The target is holo-[acyl-carrier-protein] synthase from Pseudarthrobacter chlorophenolicus, an enzyme that attaches a phosphopantetheine arm to acyl carrier protein. Its site for the binder spans helices and loops, with several arginines beside a hydrophobic patch.

Target sequence: MIVGIGVDVVDIERFGRQLERTPGLRDRLFVPAERELNTRSLAARFAAKEAVAKVLGAPAGMNWQDCWIGLDHNGPTVQVKGTVLAVAEAKGVKRWHLSISHDGGIATATVLAEG

The starting design is an 83-residue helical minibinder: SLEKEIKELKEEIKRLEKKEGEDEADVLWLMRLILDFVGLKPVVKVLKKKLKRFKKDPKSVTHEEVSKFFDEAFGMKEEADNQ

Backbone model:
């Protein structure tokens, strides 16, 4: 059963500018394993995290360090722990699906939560 | 509800982002980001006040001011999470 679907679109140049202009933003948005990725990759991962938040109803108390994007044989994956995992379990999420694309200076991510 | 209030505020900010110059749009973008992940009533209240001031004079709300508030909002969230 589909618990929810989320889509987000991120302007890569703007996102990069915000990282430069806002001290501490990179560290608050991304786990250590993600922080050294290039701007395009970070923008895509941010889009994915935003899409996860939309699936979960943008809950108060969600910690951005509790959600990250991993890689496996089939591509990028949604990984959750702590506060994000707790909300996902409360909503009945058993499985995440993620697709990412970049083109035209835009990164987009689609997330589907299955229960 | 607080969730509905946040959603409406984010949509209003997004509409303004489209109409402003790059620097002003960046300030608005950061306000909207704070609302995405720190959905606390005190945070929403402060951002509404900053947006009201922005509408009167966009240059009166600087990126530095909002960046400092970004750090404050996360501090409020950490305190709330520990209670």
């Amino acid at each position: 059963m589909i618990v929810g679907i989320g889509v987000d679109v991120v302007d890569i140049e703007r996102f990069g500018r915000q990282l430069e202009r806002t001290p501490g933003l990179r560290d608050r948005l991304f786990v250590p394993a993600e922080r050294e990725l290039n701007t395009r990759s970070l923008a895509a991962r941010f889009a994915a995290k935003e899409a996860v938040a939309k699936v979960l109803g943008a809950p108060a108390g969600m910690n951005w360090q509790d959600c990250w994007i991993g890689l496996d044989h089939n591509g990028p994956t949604v990984q959750v722990k702590g506060t994000v995992l707790a909300v996902a379990e409360a909503k009945g999420v058993k499985r995440w699906h993620l697709s990412i694309s970049h083109d035209g200076g835009i990164a987009t991510a689609t997330v589907l939560a299955e229960g | 509800s607080l969730e509905k209030e946040i959603k409406e505020l984010k949509e209003e900010i997004k509409r303004l982002e489209k109409k402003e110059g790059e620097d002003e749009a960046d300030v608005l973008w950061l306000m909207r980001l704070i609302l995405d992940f720190v959905g606390l009533k005190p945070v929403v209240k402060v951002l509404k006040k900053k947006l009201k001031r922005f509408k009167k004079d966009p240059k009166s709300v600087t990126h530095e001011e909002v960046s400092k508030f970004f750090d404050e909002a996360f501090g409020m969230k950490e305190e709330a999470d520990n209670q």

Every structure and outcome here comes from a computer model of the interface, and none is measured. Each design modifies the running best, initially the starting design. Substitutions are always in the binder, and target residues are identified as such.

## Design 1: His63Leu

Problem: His63, on binder helix 4, hydrogen-bonds to target Gln18 and Thr22 and rests against target Arg21 and Thr22. Is His63Leu predicted to leave the target bound more firmly?

Solution: No, less firmly, so the starting design stays. Leucine keeps only the contact with target Arg21, and its inability to form side-chain hydrogen bonds probably explains the loss.

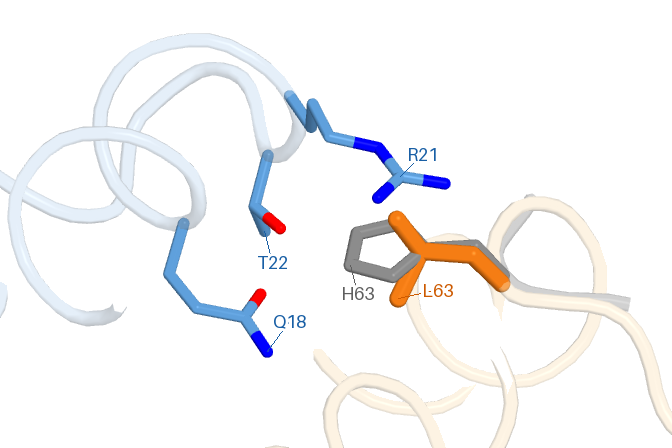
His63Leu, with the old side chain in gray, the new one in orange, and target Gln18, Arg21 and Thr22 in blue. Only one of the repeated predictions is pictured each time, with dashes for its possible hydrogen bonds; only those that persist from model to model count as bonds in the text.

## Design 2: Phe37Met

Problem: Phe37, on helix 2, lies against target Trp64. Would Phe37Met make a stronger or a weaker candidate?

Solution: Stronger, the model suggests, and it becomes the running best. Methionine reaches target Arg28 and Leu29 as well as Trp64, while binder Phe70 gains contact with target Thr22. A slimmer side chain may fit here more easily than a rigid ring.

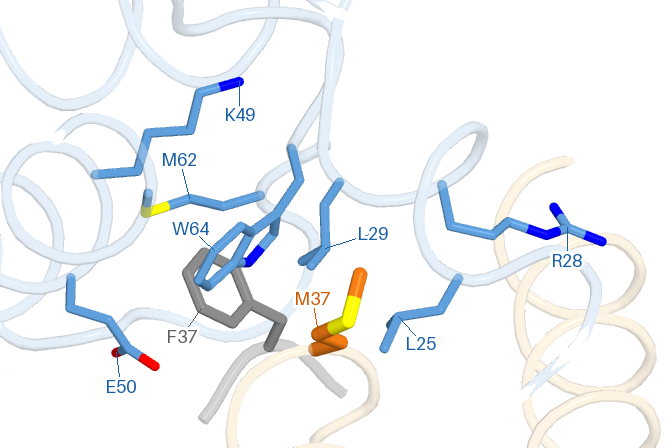
Phe37Met among target Arg28, Leu29, Trp64 and their neighbors.

## Design 3: Lys77Ala

Problem: Lys77, on helix 4, grazes target loop residues Gly61 and Met62. How does Lys77Ala rate as a modification?

Solution: Harmful to predicted binding, so lysine stays. Alanine makes no lasting target contact, probably because it is too short to reach the loop.

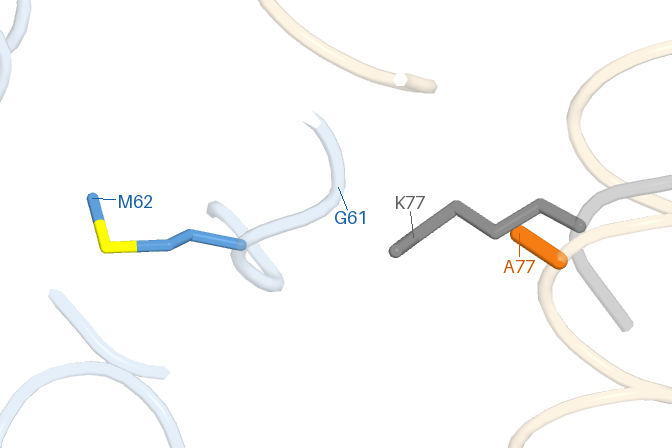
Lys77Ala beside target Gly61 and Met62.

## Design 4: Lys77Ile

Problem: Lys77Ile puts a branched hydrocarbon in place of the same lysine near target Gly61 and Met62. Which should bind more tightly, the variant or the running best?

Solution: The running best, by prediction. Isoleucine also fails to keep contact. Both results suggest that this position benefits from lysine's reach or its charged tip.

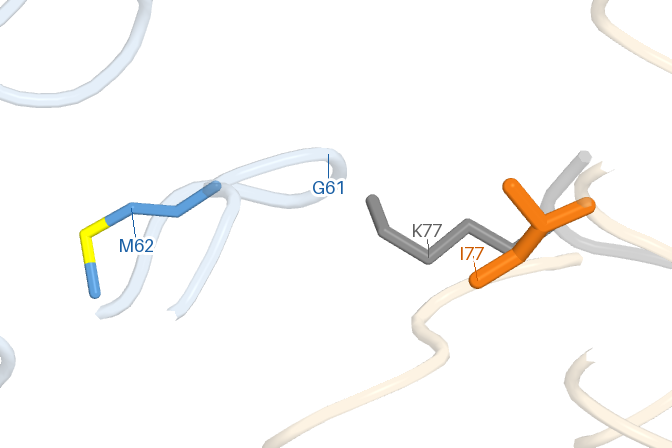
Lys77Ile beside target Gly61 and Met62.

## Design 5: Asp23Glu/Glu78Asp

Problem: In the running best, Asp23 on helix 2 has no stable target contact, and Glu78 on helix 4 only brushes target Arg28. With Asp23Glu/Glu78Asp, does the binder hold on any differently?

Solution: Yes, it is predicted to hold on better, and both substitutions carry forward. Glu23 forms a salt bridge with target Arg21, Asp78 forms one with target Arg28, and binder Ser67 gains a hydrogen bond to target Thr22. The charges are unchanged, so better placement is the likely reason, though neither substitution can be credited alone.

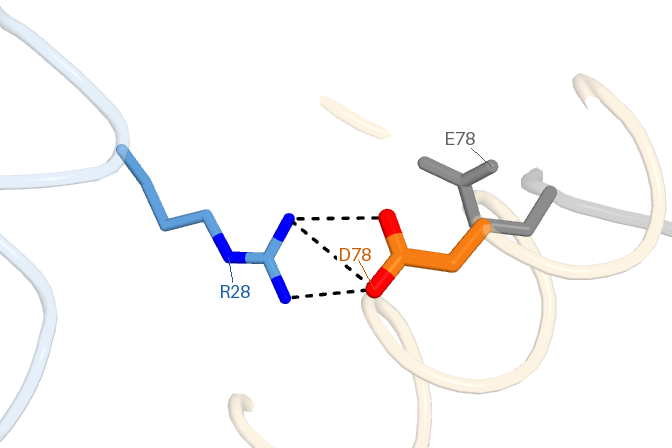
Glu78Asp beside target Arg28.

## Design 6: Glu3Ile

Problem: Glu3, on helix 1, lightly touches target Pro59 and Ala60. Does Glu3Ile leave the target bound more firmly?

Solution: No, about as firmly in the model, and the running best stands. Isoleucine has no consistent contact, which suggests that the original touch contributes little.

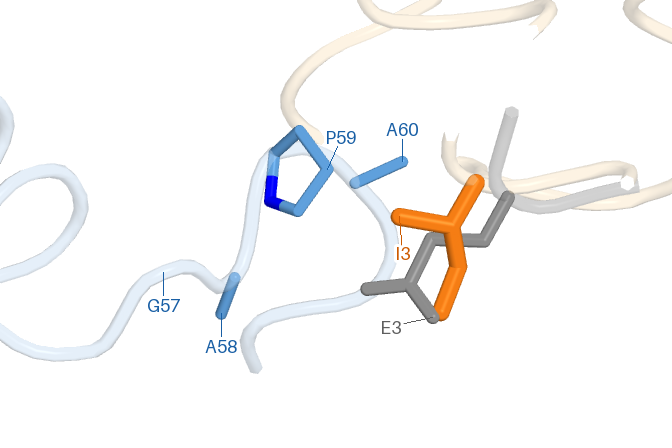
Glu3Ile near the target loop from Gly57 to Ala60.

## Design 7: Asp36Lys

Problem: Asp36, on helix 2, sits close to target Glu50, another negative charge. Would Asp36Lys make a stronger or a weaker candidate?

Solution: Stronger, by prediction, and it becomes the running best. Lysine lies against target Glu50 and forms a salt bridge with it. Binder Glu17 and Ala25 gain contacts with target Arg14, while binder Leu30 loses target Thr22. Relief of the repulsion between two acids probably drives the gain.

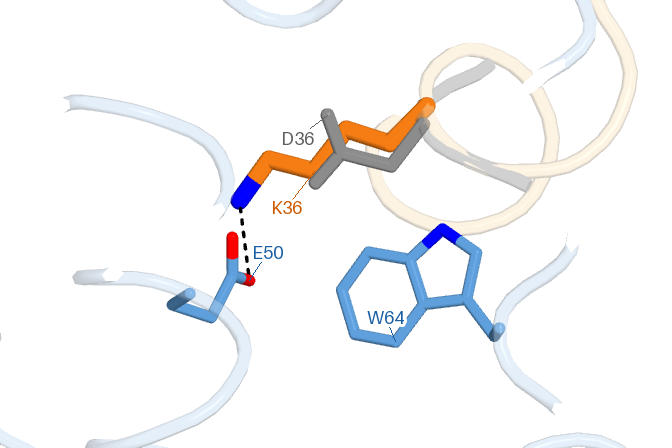
Asp36Lys with target Glu50 and Trp64.

## Design 8: His63Asp

Problem: His63 now hydrogen-bonds to target Gln18 and leans on target Arg21. How does His63Asp rate?

Solution: Harmful, the model indicates, so histidine stays. Asp63 and binder Asp26 both form salt bridges with target Arg21, but binder Glu23 loses its own. The histidine's hydrogen bond and the recently gained contacts with target Arg14 also go. An extra acid may simply compete for an arginine that already has a partner.

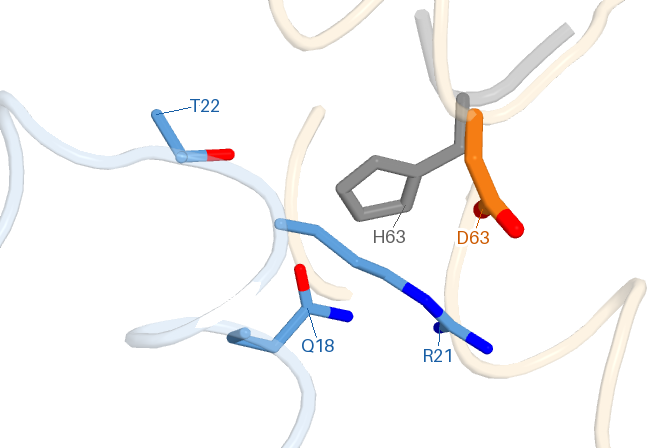
His63Asp with target Gln18, Arg21 and Thr22.

## Design 9: Trp29Gln/His63Trp

Problem: Trp29, on helix 2, nestles against target Arg14, Phe15, Gln18 and Phe46, while His63 meets target Gln18 and Arg21. Which should bind more tightly, Trp29Gln/His63Trp or the running best?

Solution: The running best, by a wide predicted margin. Gln29 hydrogen-bonds to target Arg14 and Gln18 but leaves both phenylalanines. Trp63 touches target Gln18 and bonds to the backbone of target Arg21, while binder Ser67 loses its bonds to that backbone and to target Thr22. Lost aromatic packing and crowding at position 63 could each contribute.

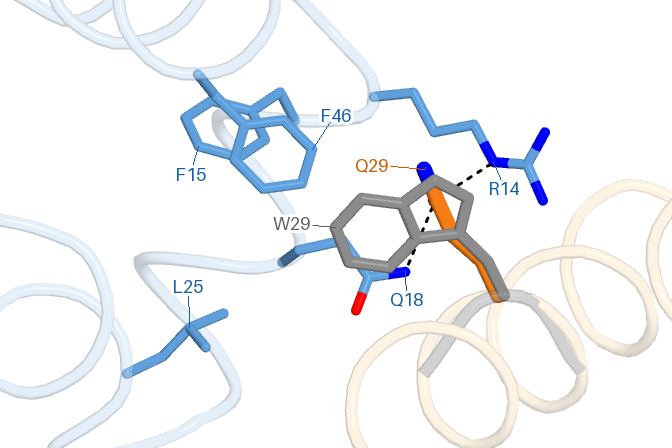
Trp29Gln with target Arg14, Phe15, Gln18, Leu25 and Phe46.

## Design 10: Asp71Asn

Problem: Asp71, on helix 4, has no regular target partner in the running best. Does Asp71Asn change the binder's hold?

Solution: Not really; the predicted hold is much as before, and aspartate stays. Asparagine hydrogen-bonds to the backbone of target Pro23, while binder Phe70 loses contact with target Gly24. The two changes may offset each other.

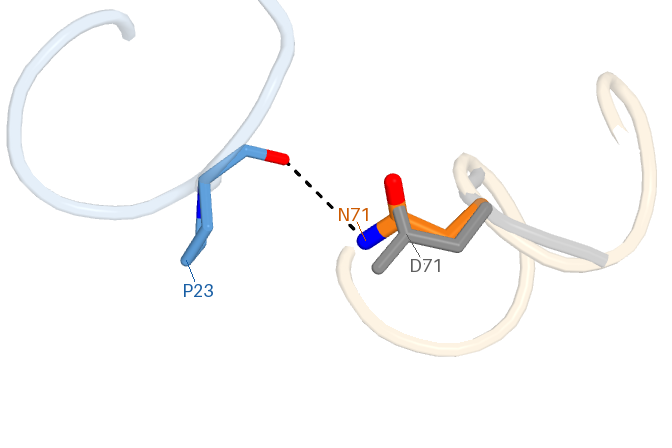
Asp71Asn beside target Pro23.

## Design 11: His63Leu/Ser67Leu

Problem: His63 contacts target Gln18 and Arg21. One turn along helix 4, Ser67 hydrogen-bonds to target Thr22 and the backbone of target Arg21. Does His63Leu/Ser67Leu leave the target bound more firmly?

Solution: No, far less firmly in the model, and the pair is dropped. The leucines touch target Arg21 and Thr22 without the hydrogen bonds. Binder Asp26 replaces Glu23 in pairing with target Arg21, some contacts with target Arg14 vanish, and binder Lys14 nears the like charge of target Lys54. As in design 1, this patch appears to prefer polar partners.

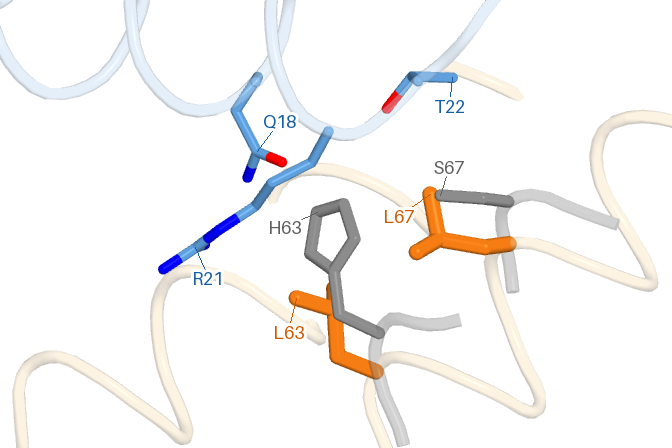
His63Leu/Ser67Leu with target Gln18, Arg21 and Thr22.

## Design 12: Glu23Phe/Asp26Ile

Problem: On helix 2, Glu23 pairs with target Arg21, while Asp26 pairs with target Arg14 and Arg17 and makes a backbone hydrogen bond to target Gln18. Would Glu23Phe/Asp26Ile make a stronger or a weaker candidate?

Solution: Far weaker, by prediction, so both acids stay. The model cannot place this variant reliably, leaving its contacts unknown. Removing two negative charges that face a cluster of arginines is a plausible cause.

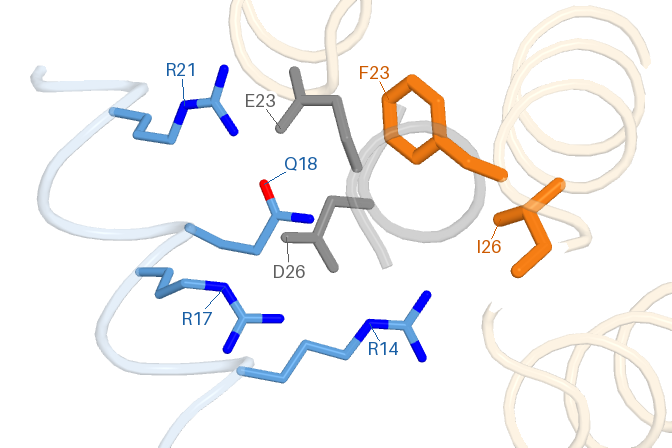
Glu23Phe/Asp26Ile overlaid on the earlier design's pose, with target Arg14, Arg17, Gln18 and Arg21.

## Design 13: Glu22Asn

Problem: Glu22, on helix 2, rests against target Arg17 in a salt bridge. How does Glu22Asn rate?

Solution: Most likely neutral for predicted binding, and it is not kept. Asparagine has no persistent contact, while binder Leu33 picks up target Leu29. The bridge may be dispensable because binder Asp26 also pairs with target Arg17.

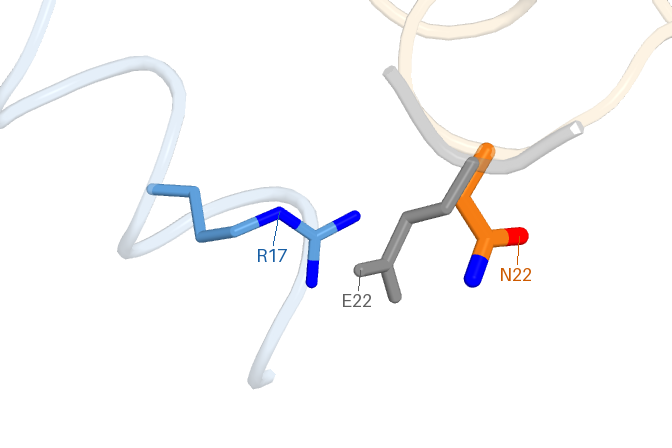
Glu22Asn beside target Arg17.

## Design 14: Met37Ser/Phe74Met

Problem: Met37 touches target Arg28, Leu29 and Trp64, and Phe74 on helix 4 lies against the same arginine. Which should bind more tightly, Met37Ser/Phe74Met or the running best?

Solution: The variant, the model says, and it becomes the running best. Ser37 hydrogen-bonds to target Trp64, and Met74 keeps the arginine contact. Binder Leu30 and Leu33 gain target Thr22 and Leu29 respectively, and binder Lys36 bonds backbone to backbone with target Met62, though binder Phe70 loses target Gly24. Smaller side chains may let the helices settle closer, but their separate effects are unknown.

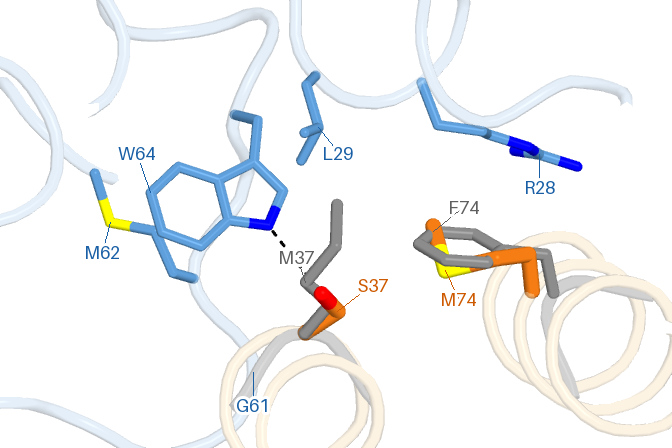
Met37Ser/Phe74Met with target Arg28, Leu29, Gly61, Met62 and Trp64.

## Design 15: Lys36Gln

Problem: Lys36 forms a salt bridge with target Glu50 and backbone hydrogen bonds with target Gly61 and Met62. With Lys36Gln, does the binder hold on any differently?

Solution: Not really, by prediction, so lysine stays. Glutamine keeps the backbone bonds, hydrogen-bonds to target Glu50 and, along with binder Leu33, touches target Trp64. This suggests that avoiding a negative charge here matters more than supplying a positive one.

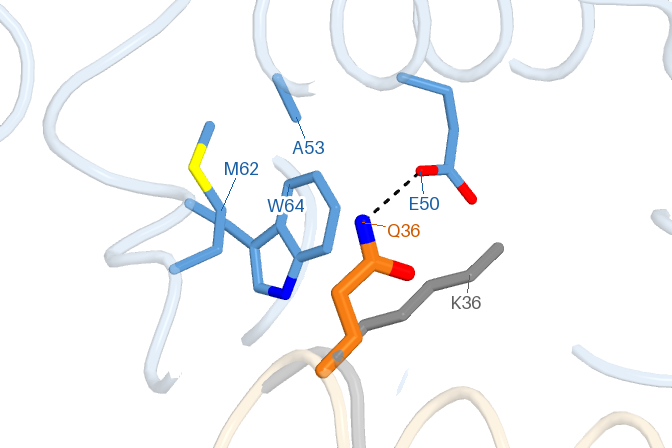
Lys36Gln with target Glu50, Ala53, Met62 and Trp64.

## Design 16: Leu33Val

Problem: Leu33, on helix 2, sits against the hydrophobic target residues Leu25, Leu29 and Phe46. Does Leu33Val leave the target bound more firmly?

Solution: No, about as firmly in the model, and leucine stays. The shorter valine only skims those three residues. The contacts do not explain why looser packing carries no clear cost.

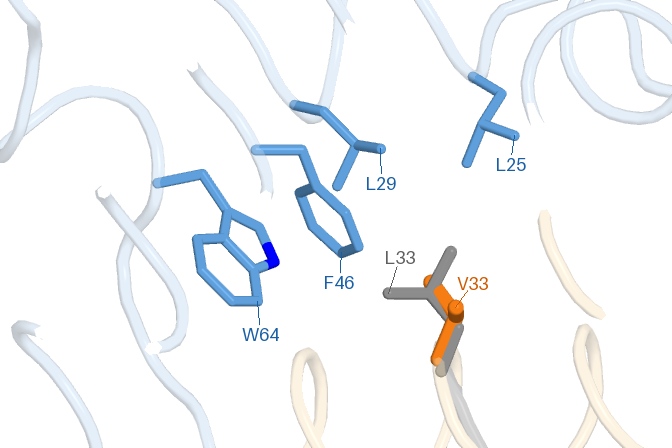
Leu33Val with target Leu25, Leu29, Phe46 and Trp64.

## Design 17: Val38His

Problem: Val38, in the loop after helix 2, just reaches target Gly61. Would Val38His make a stronger or a weaker candidate?

Solution: Far weaker, the model suggests, so valine stays. Histidine only brushes target Ala60 and Gly61. Elsewhere, binder Phe70, Lys77 and Asp78 lose contacts with target Thr22, Asn63 and Arg28 respectively, while binder His63 gains bonds to target Arg21 and Thr22. The local contacts explain little, but the substitution may shift how helix 4 sits.

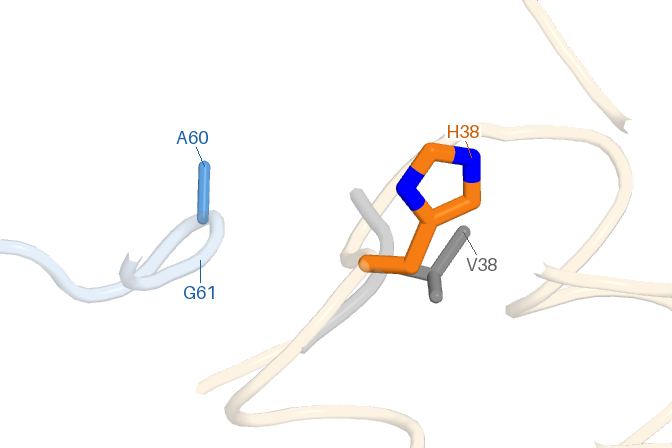
Val38His beside target Ala60 and Gly61.

## Design 18: Ile6Leu

Problem: Ile6, on helix 1, makes glancing contact with target Ala60. How does Ile6Leu rate?

Solution: Neutral, by prediction, and the running best stands. Leucine makes the same faint contact, so these similar side chains seem interchangeable at the edge of the site.

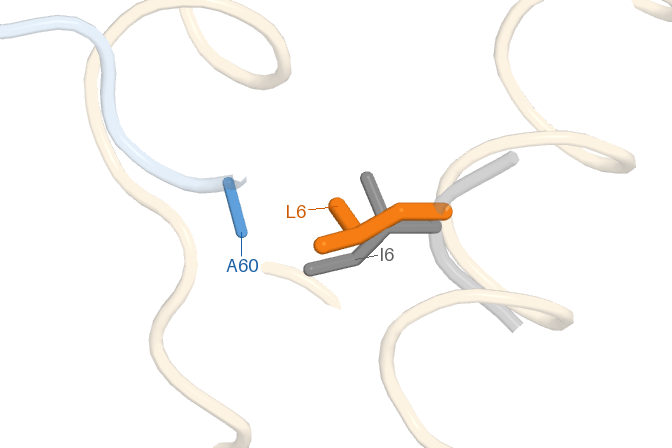
Ile6Leu beside target Ala60.

## Design 19: Glu22Trp/Ser67Gln

Problem: Glu22 pairs with target Arg17, and Ser67 now only grazes target Arg21 and Thr22. Which should bind more tightly, Glu22Trp/Ser67Gln or the running best?

Solution: The running best, by a large predicted margin. The variant has no trustworthy modelled position from which to read contacts. Since Glu22Asn gives up the salt bridge at little cost, added bulk at either position is a likelier cause than lost charge.

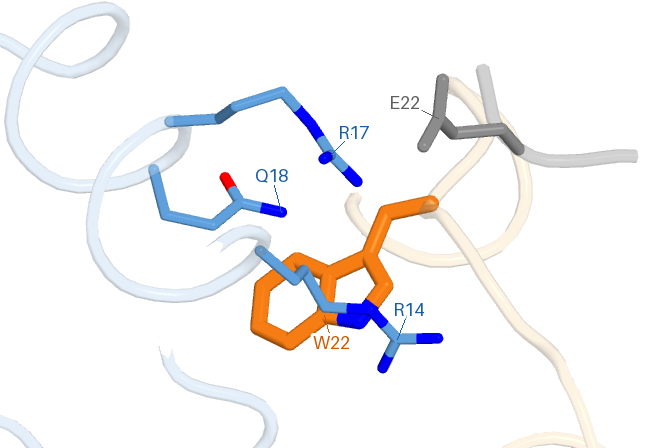
Glu22Trp overlaid on the earlier design's pose, with target Arg14, Arg17 and Gln18.

## What the predictions favor

The overall best is design 14, which differs from the start by Asp23Glu/Asp36Lys/Phe37Ser/Phe74Met/Glu78Asp. Its predicted binding is far better than the start's, and its interface is modelled with confidence.

Final sequence: SLEKEIKELKEEIKRLEKKEGEEEADVLWLMRLILKSVGLKPVVKVLKKKLKRFKKDPKSVTHEEVSKFFDEAMGMKDEADNQ

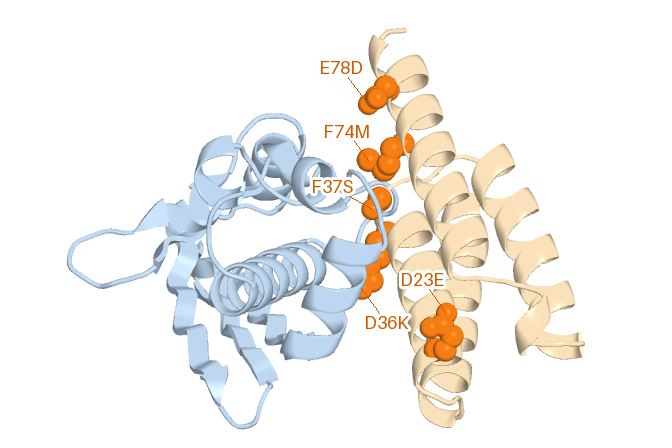
The final complex, with the target in pale blue, the binder in pale orange, and side chains that differ from the start as orange spheres.

Binder helices 2 and 4 carry the interface. The predictions favor acids of suitable length facing the target's arginines: Glu23 at target Arg21, Asp26 at target Arg14 and Arg17, and Asp78 at target Arg28. Opposite target Glu50, they favor lysine or glutamine at position 36.

Binder Trp29, Leu30, Leu33 and Phe70 supply hydrophobic packing, with valine tolerated at position 33. The smaller Ser37 and Met74 are favored as a pair near target Trp64 and Arg28. On helix 4, the predictions prefer histidine at 63 for hydrogen bonding and lysine at 77 to reach the target's Gly61 loop. A small polar residue also seems to suit position 67, though the evidence there, as at 23, 26, 29 and 78, comes only from paired substitutions.

The changes tried singly at binder positions 3, 6, 22 and 71 make little predicted difference. The predictions argue against aspartate at 36, phenylalanine at 37, histidine at 38, and hydrophobic replacements for the polar residues that face the target from Arg14 to Thr22.